# Antibody side chains at the surface of a Clostridium sigma subunit

The target was an RNA polymerase sigma subunit from Clostridium, possibly a single domain of it.

Target sequence: MDERIKRELALYKLREIENQDMKLKIAELKIGEQLGAMNYDEKIQSSIKCKNNDYIMNEIDSLEKKIKINEISNKRVDNALKRLEDDEAEIIKKVYIEKKSISCASQELFRSRKTIKKLIDKAVKKLKLS

The site spanned several helices and a short loop, with small hydrophobic patches among many charged residues. The binder was an antibody Fv, numbered here sequentially along each chain.

Starting sequences: VH: DVQLQESGPSLVKPSQTLSLTCSVTGDSITNDFWSWIRKFPGNRLEYMGFVVSDLLALYNPSLKSRISITRDTSKNQYYLDLNSVTTEDTATYYCANLKGDYWGQGTLVTVSA VL: DIVLTQSPATLSVTPGNSVSLSCRASQSVLVSLHWYQQKSHESPRLLIKYASMSMSGIPSRFSGSGSGTDFTLSINSVETEDFGMYFCQQSSESIDTFGGGTKLEIK

The two are predicted to dock like this:
């Protein structure tokens, strides 16, 4: 299996989890910005508030960029999986993305371990990133 | 309450294989990504790699020809095998999840004749 | 490989004073920069993930900032329990790497 596709399969679920965490952080930052905007003190506080808003918006922009890069990377994996037969793609998702054991995947898909290993071998030969 | 514990030899001879076990309790190892990290004398940390599934692990390119990281879901353990060790492999070895919020206590492995 | 350069190598501070620790990446890691504390004879402890996201249970005196190549860990009003090593770690598109560390010690 190509080293590039191995890395992208390995990171797929992590990227989903990272994106969930980063979206929560963005939501927290937006709430904090709203609460900070209620501070009405003089010019000195207005200057401090302006600096905080720039800092917060830069952080949000960086988080959103990382989320988008993760989404694009995972879409490329999704496209690579579309080149597989449906049963091959389902097995790759269970074993590599969901990180289930061969035993658990055998049980959930109602397939023997031998059949699963055979389908993995066929799928791995077809997997390429575009 | 997730806990990680390294086990294995504390002394390995040059040219042999260093083999370590990380035992995970409090969660199934299928629910996270599990890594090995080592700390050399002089406080330098090196990320060695992580295991994703029964069939997939990613490795530091500097170790790629010598390293294997595997898991056994029935024992809830994962393993480090480092081949052809030299004295430069003397370090404290840590198991940790990939995010870095759970760490073992570390085990010192000395490579010496 | 992405090289992380931490400065200073050693930082001496009187408890109660504030400090800033620097981590510079050889190329952009966006927000994929994390901070660890390691005290003598302990395992590393994750303080901050993704440049600025404090982990649960981390004192509010710790804060992180930066994106791209320049990152800072700030410790407001250092306490005696804060002395030890501090490492940055990147988790961008290559294998994870660590900085060389900053030793925070009592002045």
């Amino acid at each position: 299996m190509d080293e590039r596709i191995k890395r992208e399969l390995a990171l797929y679920k992590l990227r989903e989890i990272e994106n969930q965490d980063m979206k929560l952080k963005i939501a927290e930052l937006k709430i904090g910005e709203q609460l900070g905007a209620m501070n009405y003190d003089e010019k000195i506080q207005s200057s401090i508030k302006c600096k905080n808003n720039d800092y917060i918006m830069n952080e949000i922009d960086s988080l959103e960029k990382k989320i988008k890069i993760n989404e694009i990377s995972n879409k490329r994996v999704d496209n690579a999986l579309k080149r597989l037969e449906d049963d091959e793609a389902e097995i790759i998702k269970k074993v590599y993305i969901e990180k289930k054991s061969i035993s658990c995947a055998s049980q959930e898909l109602f397939r023997s371990r031998k059949t699963i290993k055979k389908l993995i071998d066929k799928a791995v030969k077809k997997l390429k990133l575009s | 309450d997730v806990q990680l514990q390294e086990s294995g030899p504390s002394l390995v001879k040059p040219s042999q294989t260093l083999s370590l076990t990380c035992s995970v309790t409090g969660d199934s190892i299928t629910n996270d990504f599990w890594s090995w990290i080592r700390k050399f004398p002089g406080n330098r940390l090196e990320y060695m790699g992580f295991v994703v599934s029964d069939l997939l692990a990613l490795y530091n390119p500097s170790l790629k020809s010598r390293i294997s990281i595997t898991r056994d879901t029935s024992k809830n353990q994962y393993y480090l095998d480092l081949n052809s060790v030299t004295t430069e492999d003397t370090a404290t070895y840590y198991c940790a999840n990939l995010k870095g919020d759970y760490w073992g206590q570390g085990t010192l492995v000395t490579v010496s004749a | 490989d992405i090289v992380l350069t931490q400065s200073p190598a050693t930082l001496s501070v009187t408890p109660g004073n504030s400090v800033s620790l620097s981590c510079r990446a050889s190329q952009s890691v966006l927000v994929s920069l994390h901070w660890y504390q390691q005290k003598s004879h302990e395992s590393p402890r994750l303080l901050i993930k993704y440049a600025s996201m404090s982990m649960s249970g981390i004192p509010s005196r710790f804060s992180g900032s930066g994106s791209g190549t320049d990152f800072t860990l700030s410790i407001n009003s250092v306490e005696t329990e804060d002395f030890g090593m501090y490492f940055c770690q990147q988790s961008s598109e290559s294998i994870d790497t660590f900085g060389g560390g900053t030793k925070l010690e009592i002045k």

All structures and outcomes were computed rather than measured, with each variant judged by the score of its predicted interface. Each was made from, and compared with, the best design so far, called the parent sequence.

## 1. Heavy L55->W + light K49->L

Heavy L55, in CDR-H2, lay against target Y96 and I120, while light K49, in the framework, formed a salt bridge with target D21. The variant scored below the parent sequence and was dropped.

The tryptophan met target V95, Y96 and K99, the leucine found no lasting partner, and the binder shifted. Either the added bulk or the lost charge pair could explain the decline.

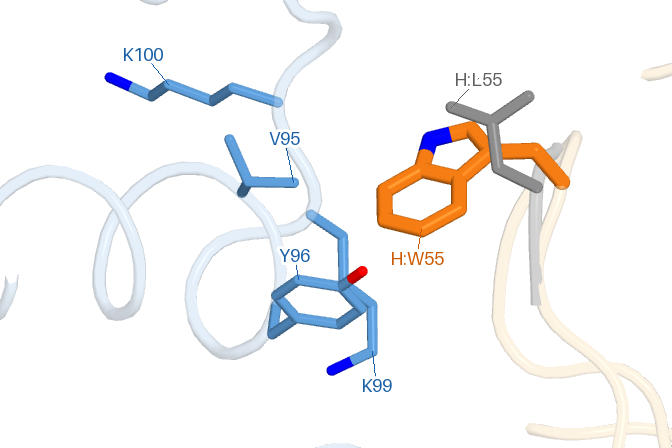
Heavy L55->W near target V95, Y96 and K99, with the old side chain overlaid in gray, the new one orange and target residues blue. Throughout, dashed lines are the polar contacts of just the one model drawn; the discussion ignores those that don't recur across predictions.

## 2. Heavy S53->I + light V31->I

Heavy S53, in CDR-H2, grazed target V95 and Y96. Light V31, in CDR-L1, rested on target S62, L63 and K66. This pair was inferior by the score.

Heavy I53 packed against target V95, Y96 and K99, but light I31 lost target L63, and heavy D54 and R71 lost their hydrogen bonds to the target backbone. The new packing may have come at its neighbours' expense.

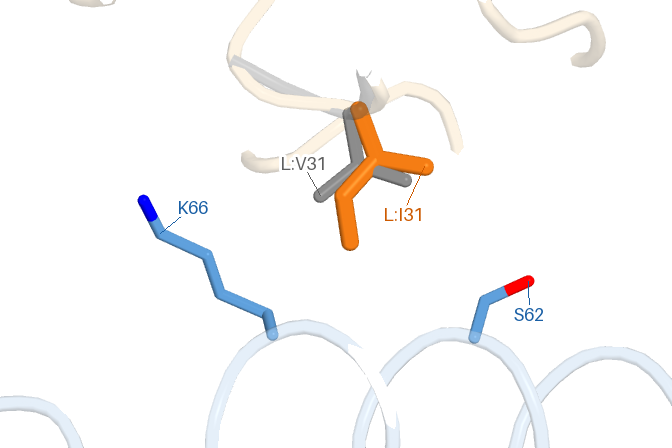
Light V31->I, old overlaid on new, beside target S62 and K66.

## 3. Heavy L56->Y + light L30->K

Heavy L56, in CDR-H2, contacted target K6, L9, A10 and Y96, and light L30, in CDR-L1, contacted target K65 and K66. The result was a much poorer predicted binder.

The tyrosine hydrogen-bonded to the backbone of target K6 but gave up target L9 and A10. The lysine lay against target I69 instead, possibly repelled by the lysines that the leucine had touched.

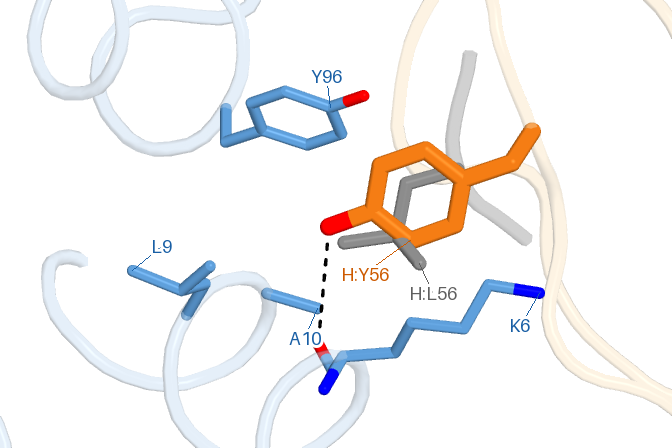
Heavy L56->Y among target K6, L9, A10 and Y96.

## 4. Heavy S53->Q + heavy L58->F

Within CDR-H2, heavy S53 skimmed target V95 and Y96, and heavy L58 covered target R7 and A10. The variant scored below the parent sequence.

The glutamine bonded to the backbone of target V95, and the phenylalanine added target K6. However, the binder shifted, separating heavy L55 from target Y96 and breaking the bond from heavy D54 to target I102. These losses may have outweighed the gains.

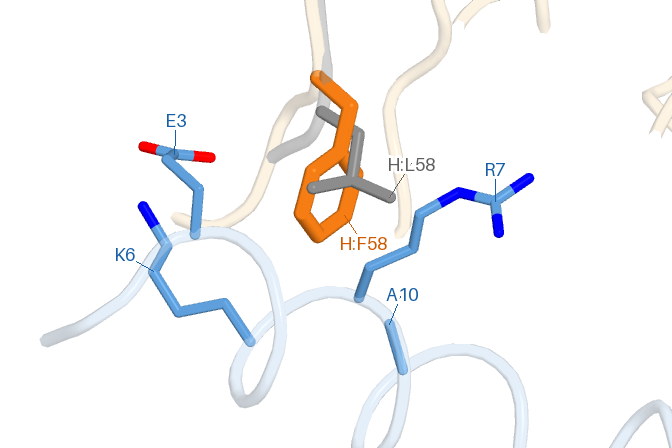
Heavy L58->F beside target E3, K6, R7 and A10.

## 5. Heavy S53->R + heavy L55->I

Heavy S53 sat at the edge of target V95 and Y96, next to heavy L55 on target Y96 and I120. The combination was far inferior by the score.

The binder could not be placed reliably, so no contacts explained the result. Arginine's length or isoleucine's branching near the backbone might have disturbed the loop.

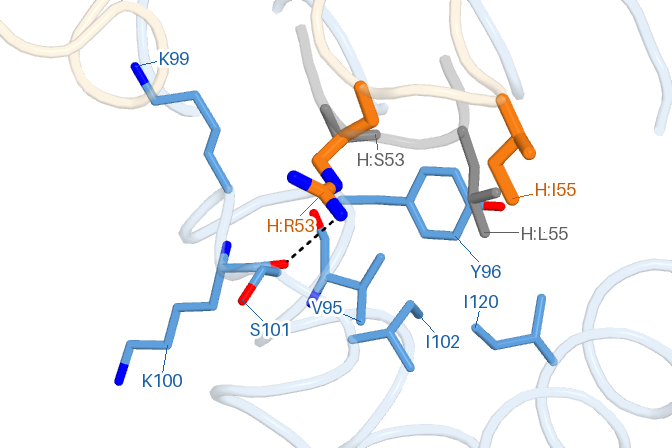
Heavy S53->R + heavy L55->I, with target V95, Y96, K99 and I120.

## 6. Light S92->T + light E93->D

In CDR-L3, light S92 brushed target R7, and light E93 hydrogen-bonded to it through the binder's backbone. The variant scored about level with the parent sequence and was not kept.

Both interactions persisted. A main-chain bond can survive a conservative side-chain replacement, which probably explained the tolerance.

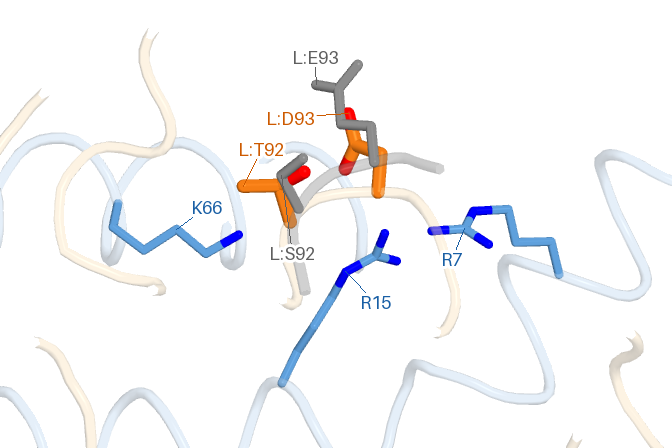
Light S92->T + light E93->D near target R7, R15 and K66.

## 7. Heavy T30->R + light V31->F

Heavy T30, in CDR-H1, made glancing contact with target E98 and K99, while light V31 packed against target S62, L63 and K66. This was a poorer predicted binder.

The arginine had no stable partner, and the phenylalanine retained only target S62. Heavy D54, L55 and T73 also lost contacts. The ring may have been too large for the valine's place on the helix.

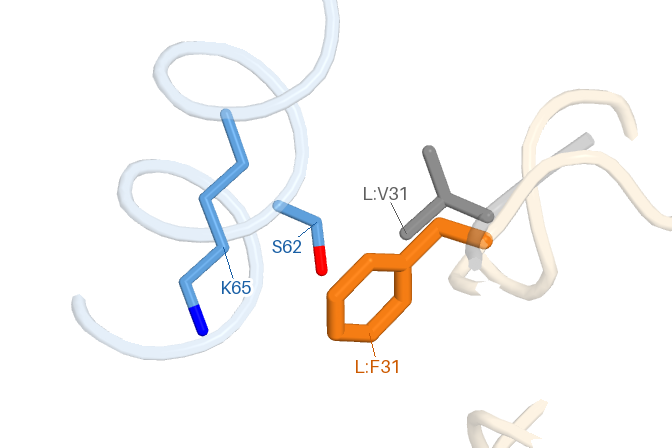
Light V31->F, old overlaid on new, beside target S62 and K65.

## 8. Heavy D54->M + light V31->Q

Heavy D54, in CDR-H2, hydrogen-bonded to the backbone of target I102, and light V31 sat on target S62, L63 and K66. The variant scored far below the parent sequence.

The binder docked differently, with the glutamine on target K30 and the methionine unengaged. Methionine lacks aspartate's carboxylate and glutamine lacks valine's compact nonpolar shape, so either replacement could have removed an anchor.

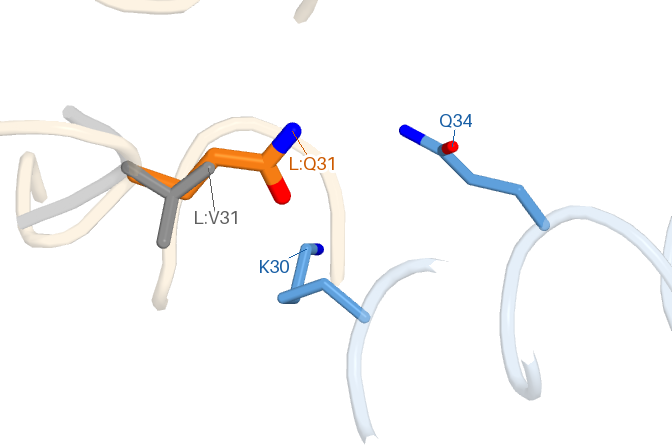
Light V31->Q, old overlaid on new, with target K30 and Q34.

## 9. Heavy V52->A + light E93->D

Heavy V52, in CDR-H2, touched target A10 and K99, while the backbone of light E93 bonded to target R7. The variant was superior by the score and became the parent sequence.

The alanine kept target A10, the aspartate only grazed target R7, and light M53 gained target M22. A smaller side chain may have let CDR-H2 settle more comfortably, although neither replacement was tested alone.

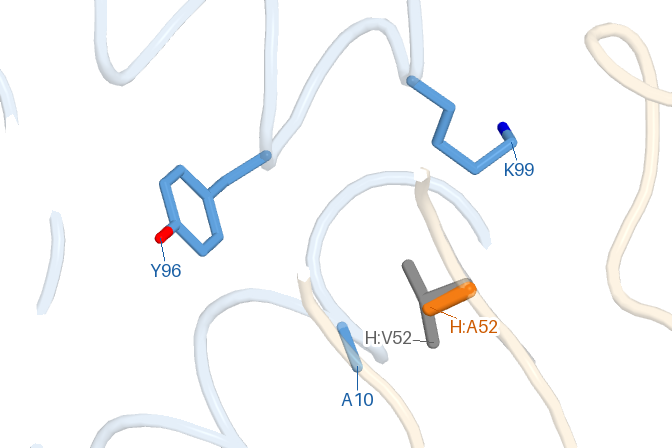
Heavy V52->A among target A10, Y96 and K99.

## 10. Heavy F33->A + heavy L56->N

Heavy F33, in CDR-H1, lay against target L14 and K99, and heavy L56 against target K6, L9, A10 and Y96. The variant scored above the parent sequence, and both replacements were carried forward.

The alanine made no lasting contact. The asparagine touched target K6 and Y96 and bonded to the K6 backbone, while the backbone of heavy A57 gained a bond to that same lysine. Tyrosine had made the same contacts as this asparagine in variant 3, so those alone were an insufficient explanation. Reduced bulk at either position may have helped.

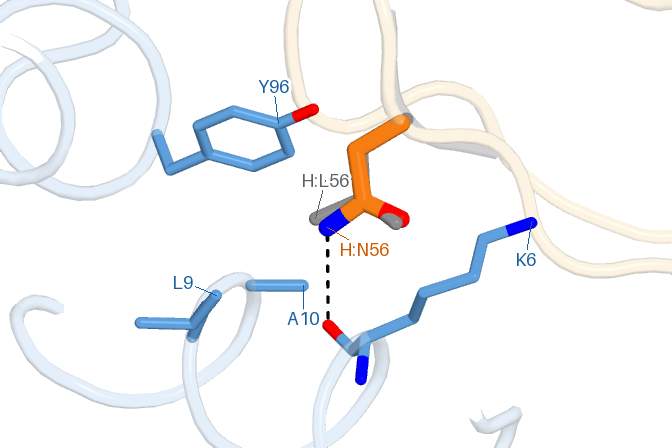
Heavy L56->N among target K6, L9, A10 and Y96.

## 11. Heavy D54->E + light V31->I

Heavy D54 now touched target S101 and bonded to the backbone of target I102, while light V31 met target S62 and K66. The pair was inferior by the score.

The glutamate kept the bond, but the isoleucine moved to target I69. As the binder shifted, heavy L98 left target L14 and light S32 lost its bond to target K66. Even one extra carbon at each position appeared to upset the fit.

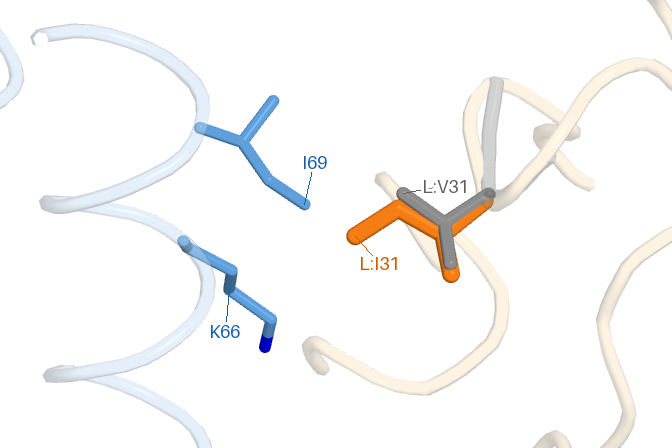
Light V31->I, old overlaid on new, near target K66 and I69.

## 12. Heavy A52->M + heavy A57->W

Heavy A52 rested on target A10 and used its backbone to bond to target K99. Heavy A57, also in CDR-H2, bonded likewise to target K6. The variant was a far poorer predicted binder.

No trustworthy arrangement emerged, leaving the cause uncertain. Large side chains could have prevented the close approach that backbone hydrogen bonds require.

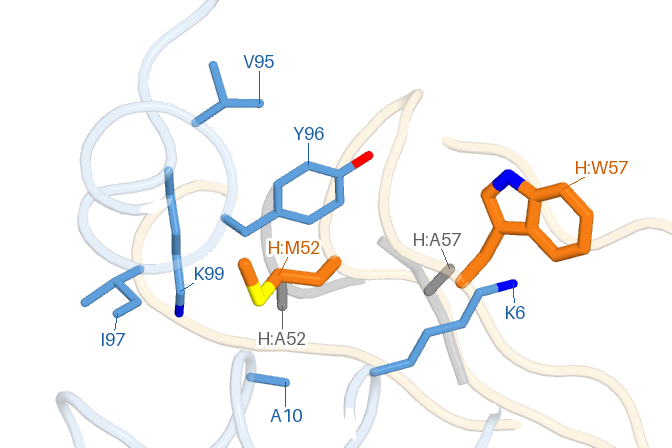
Heavy A52->M + heavy A57->W, with target K6, A10, Y96 and K99.

## 13. Heavy L98->F + light S94->N

Heavy L98, in CDR-H3, made a hydrophobic contact with target L14, and the backbone of light S94, in CDR-L3, bonded to target R7. The variant scored far below the parent sequence.

In a different binding orientation, the phenylalanine met target K65 and K68, and the asparagine brushed target K68 and E71. The rigid ring may not have fitted the leucine's space, though the asparagine could also have contributed.

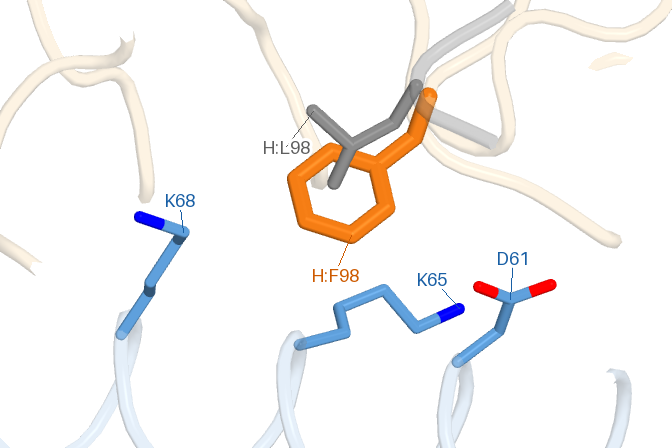
Heavy L98->F, old overlaid on new, with target D61, K65 and K68.

## 14. Heavy D32->A + light S32->T

Heavy D32, in CDR-H1, scarcely reached target K99, while light S32, in CDR-L1, hydrogen-bonded to target K66. The score was essentially unchanged, and the parent sequence stayed.

The alanine remained peripheral, the threonine traded the bond for packing against target K66, and heavy K99 gained a salt bridge to target D21. Gains and losses may have cancelled.

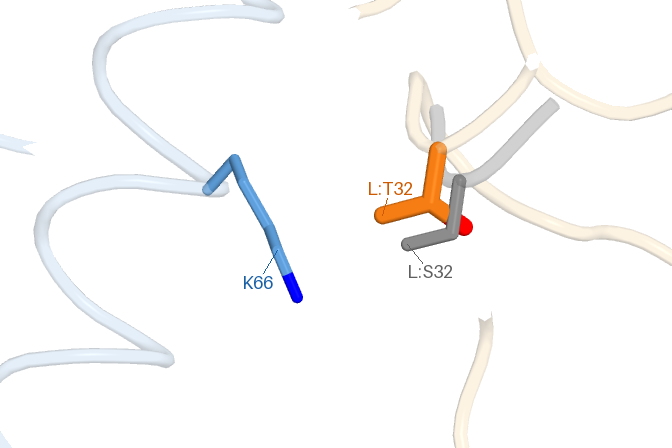
Light S32->T beside target K66.

## 15. Heavy L98->W + light S52->H

Heavy L98 lay against target L14, and light S52, in CDR-L2, hydrogen-bonded to target E59. This variant was far inferior by the score and was dropped.

The binder adopted another orientation, with the tryptophan against target D61, E64, K65 and K68 and the histidine bonded to target K30. As in variant 13, an aromatic ring may have been too bulky beside target L14, although its effect was not isolated.

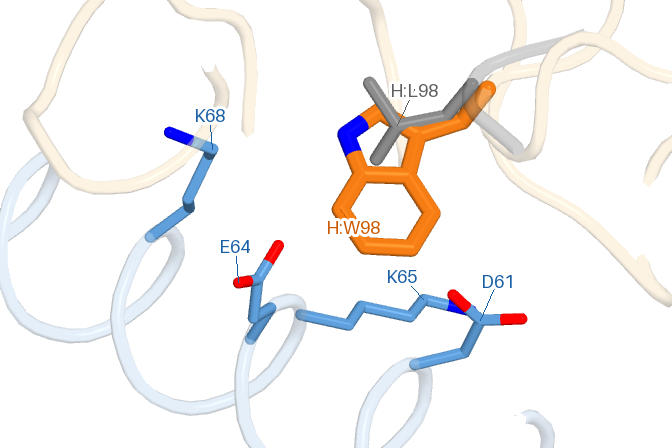
Heavy L98->W, old overlaid on new, with target D61, E64, K65 and K68.

## The resulting design and its lessons

Variant 10 was the best design and scored far above the start. It carried heavy F33->A + heavy V52->A + heavy L56->N + light E93->D.

Final sequences: VH: DVQLQESGPSLVKPSQTLSLTCSVTGDSITNDAWSWIRKFPGNRLEYMGFVASDLNALYNPSLKSRISITRDTSKNQYYLDLNSVTTEDTATYYCANLKGDYWGQGTLVTVSA VL: DIVLTQSPATLSVTPGNSVSLSCRASQSVLVSLHWYQQKSHESPRLLIKYASMSMSGIPSRFSGSGSGTDFTLSINSVETEDFGMYFCQQSSDSIDTFGGGTKLEIK

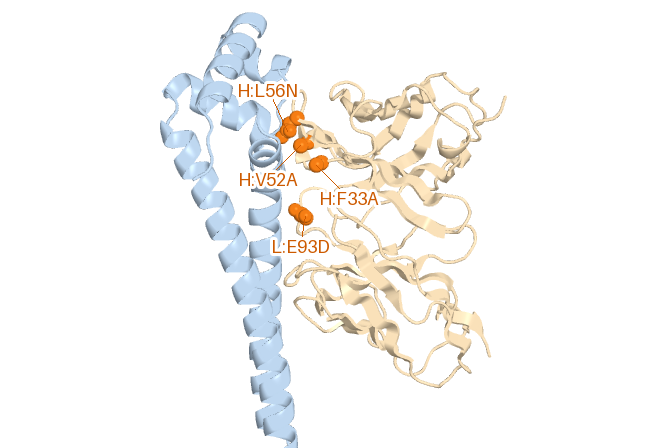
The final complex, with the target pale blue, the binder pale orange and the replaced side chains as orange spheres.

The predictions favored a compact CDR-H2 rich in hydrogen bonds involving main-chain atoms. Small heavy A52 and A57 bonded through their backbones to target K99 and K6. Short, polar heavy S53, D54 and N56 bonded to the backbones of target V95, I102 and K6, respectively. From the framework, heavy R71 and T73 held the target loop at K99 and S101.

For packing, the predictions favored moderate aliphatic side chains: heavy L55 on target Y96 and I120, heavy L58 on target K6 and R7, heavy L98 on target L14, and light L30 and V31 along target S62, K65 and K66. Hydroxyl-bearing light Y50 and S52 bonded to target E18 and E59, while the CDR-L3 backbone held target R7.

Because replacements came in pairs, these preferences remained inferences. Within that limit, the predictions favored avoiding aromatics at heavy 55, 56, 58 and 98, and avoiding larger side chains at heavy 52, 53, 54 and 57 or light 31, where extra bulk repeatedly accompanied lost contacts or a displaced or poorly placed binder.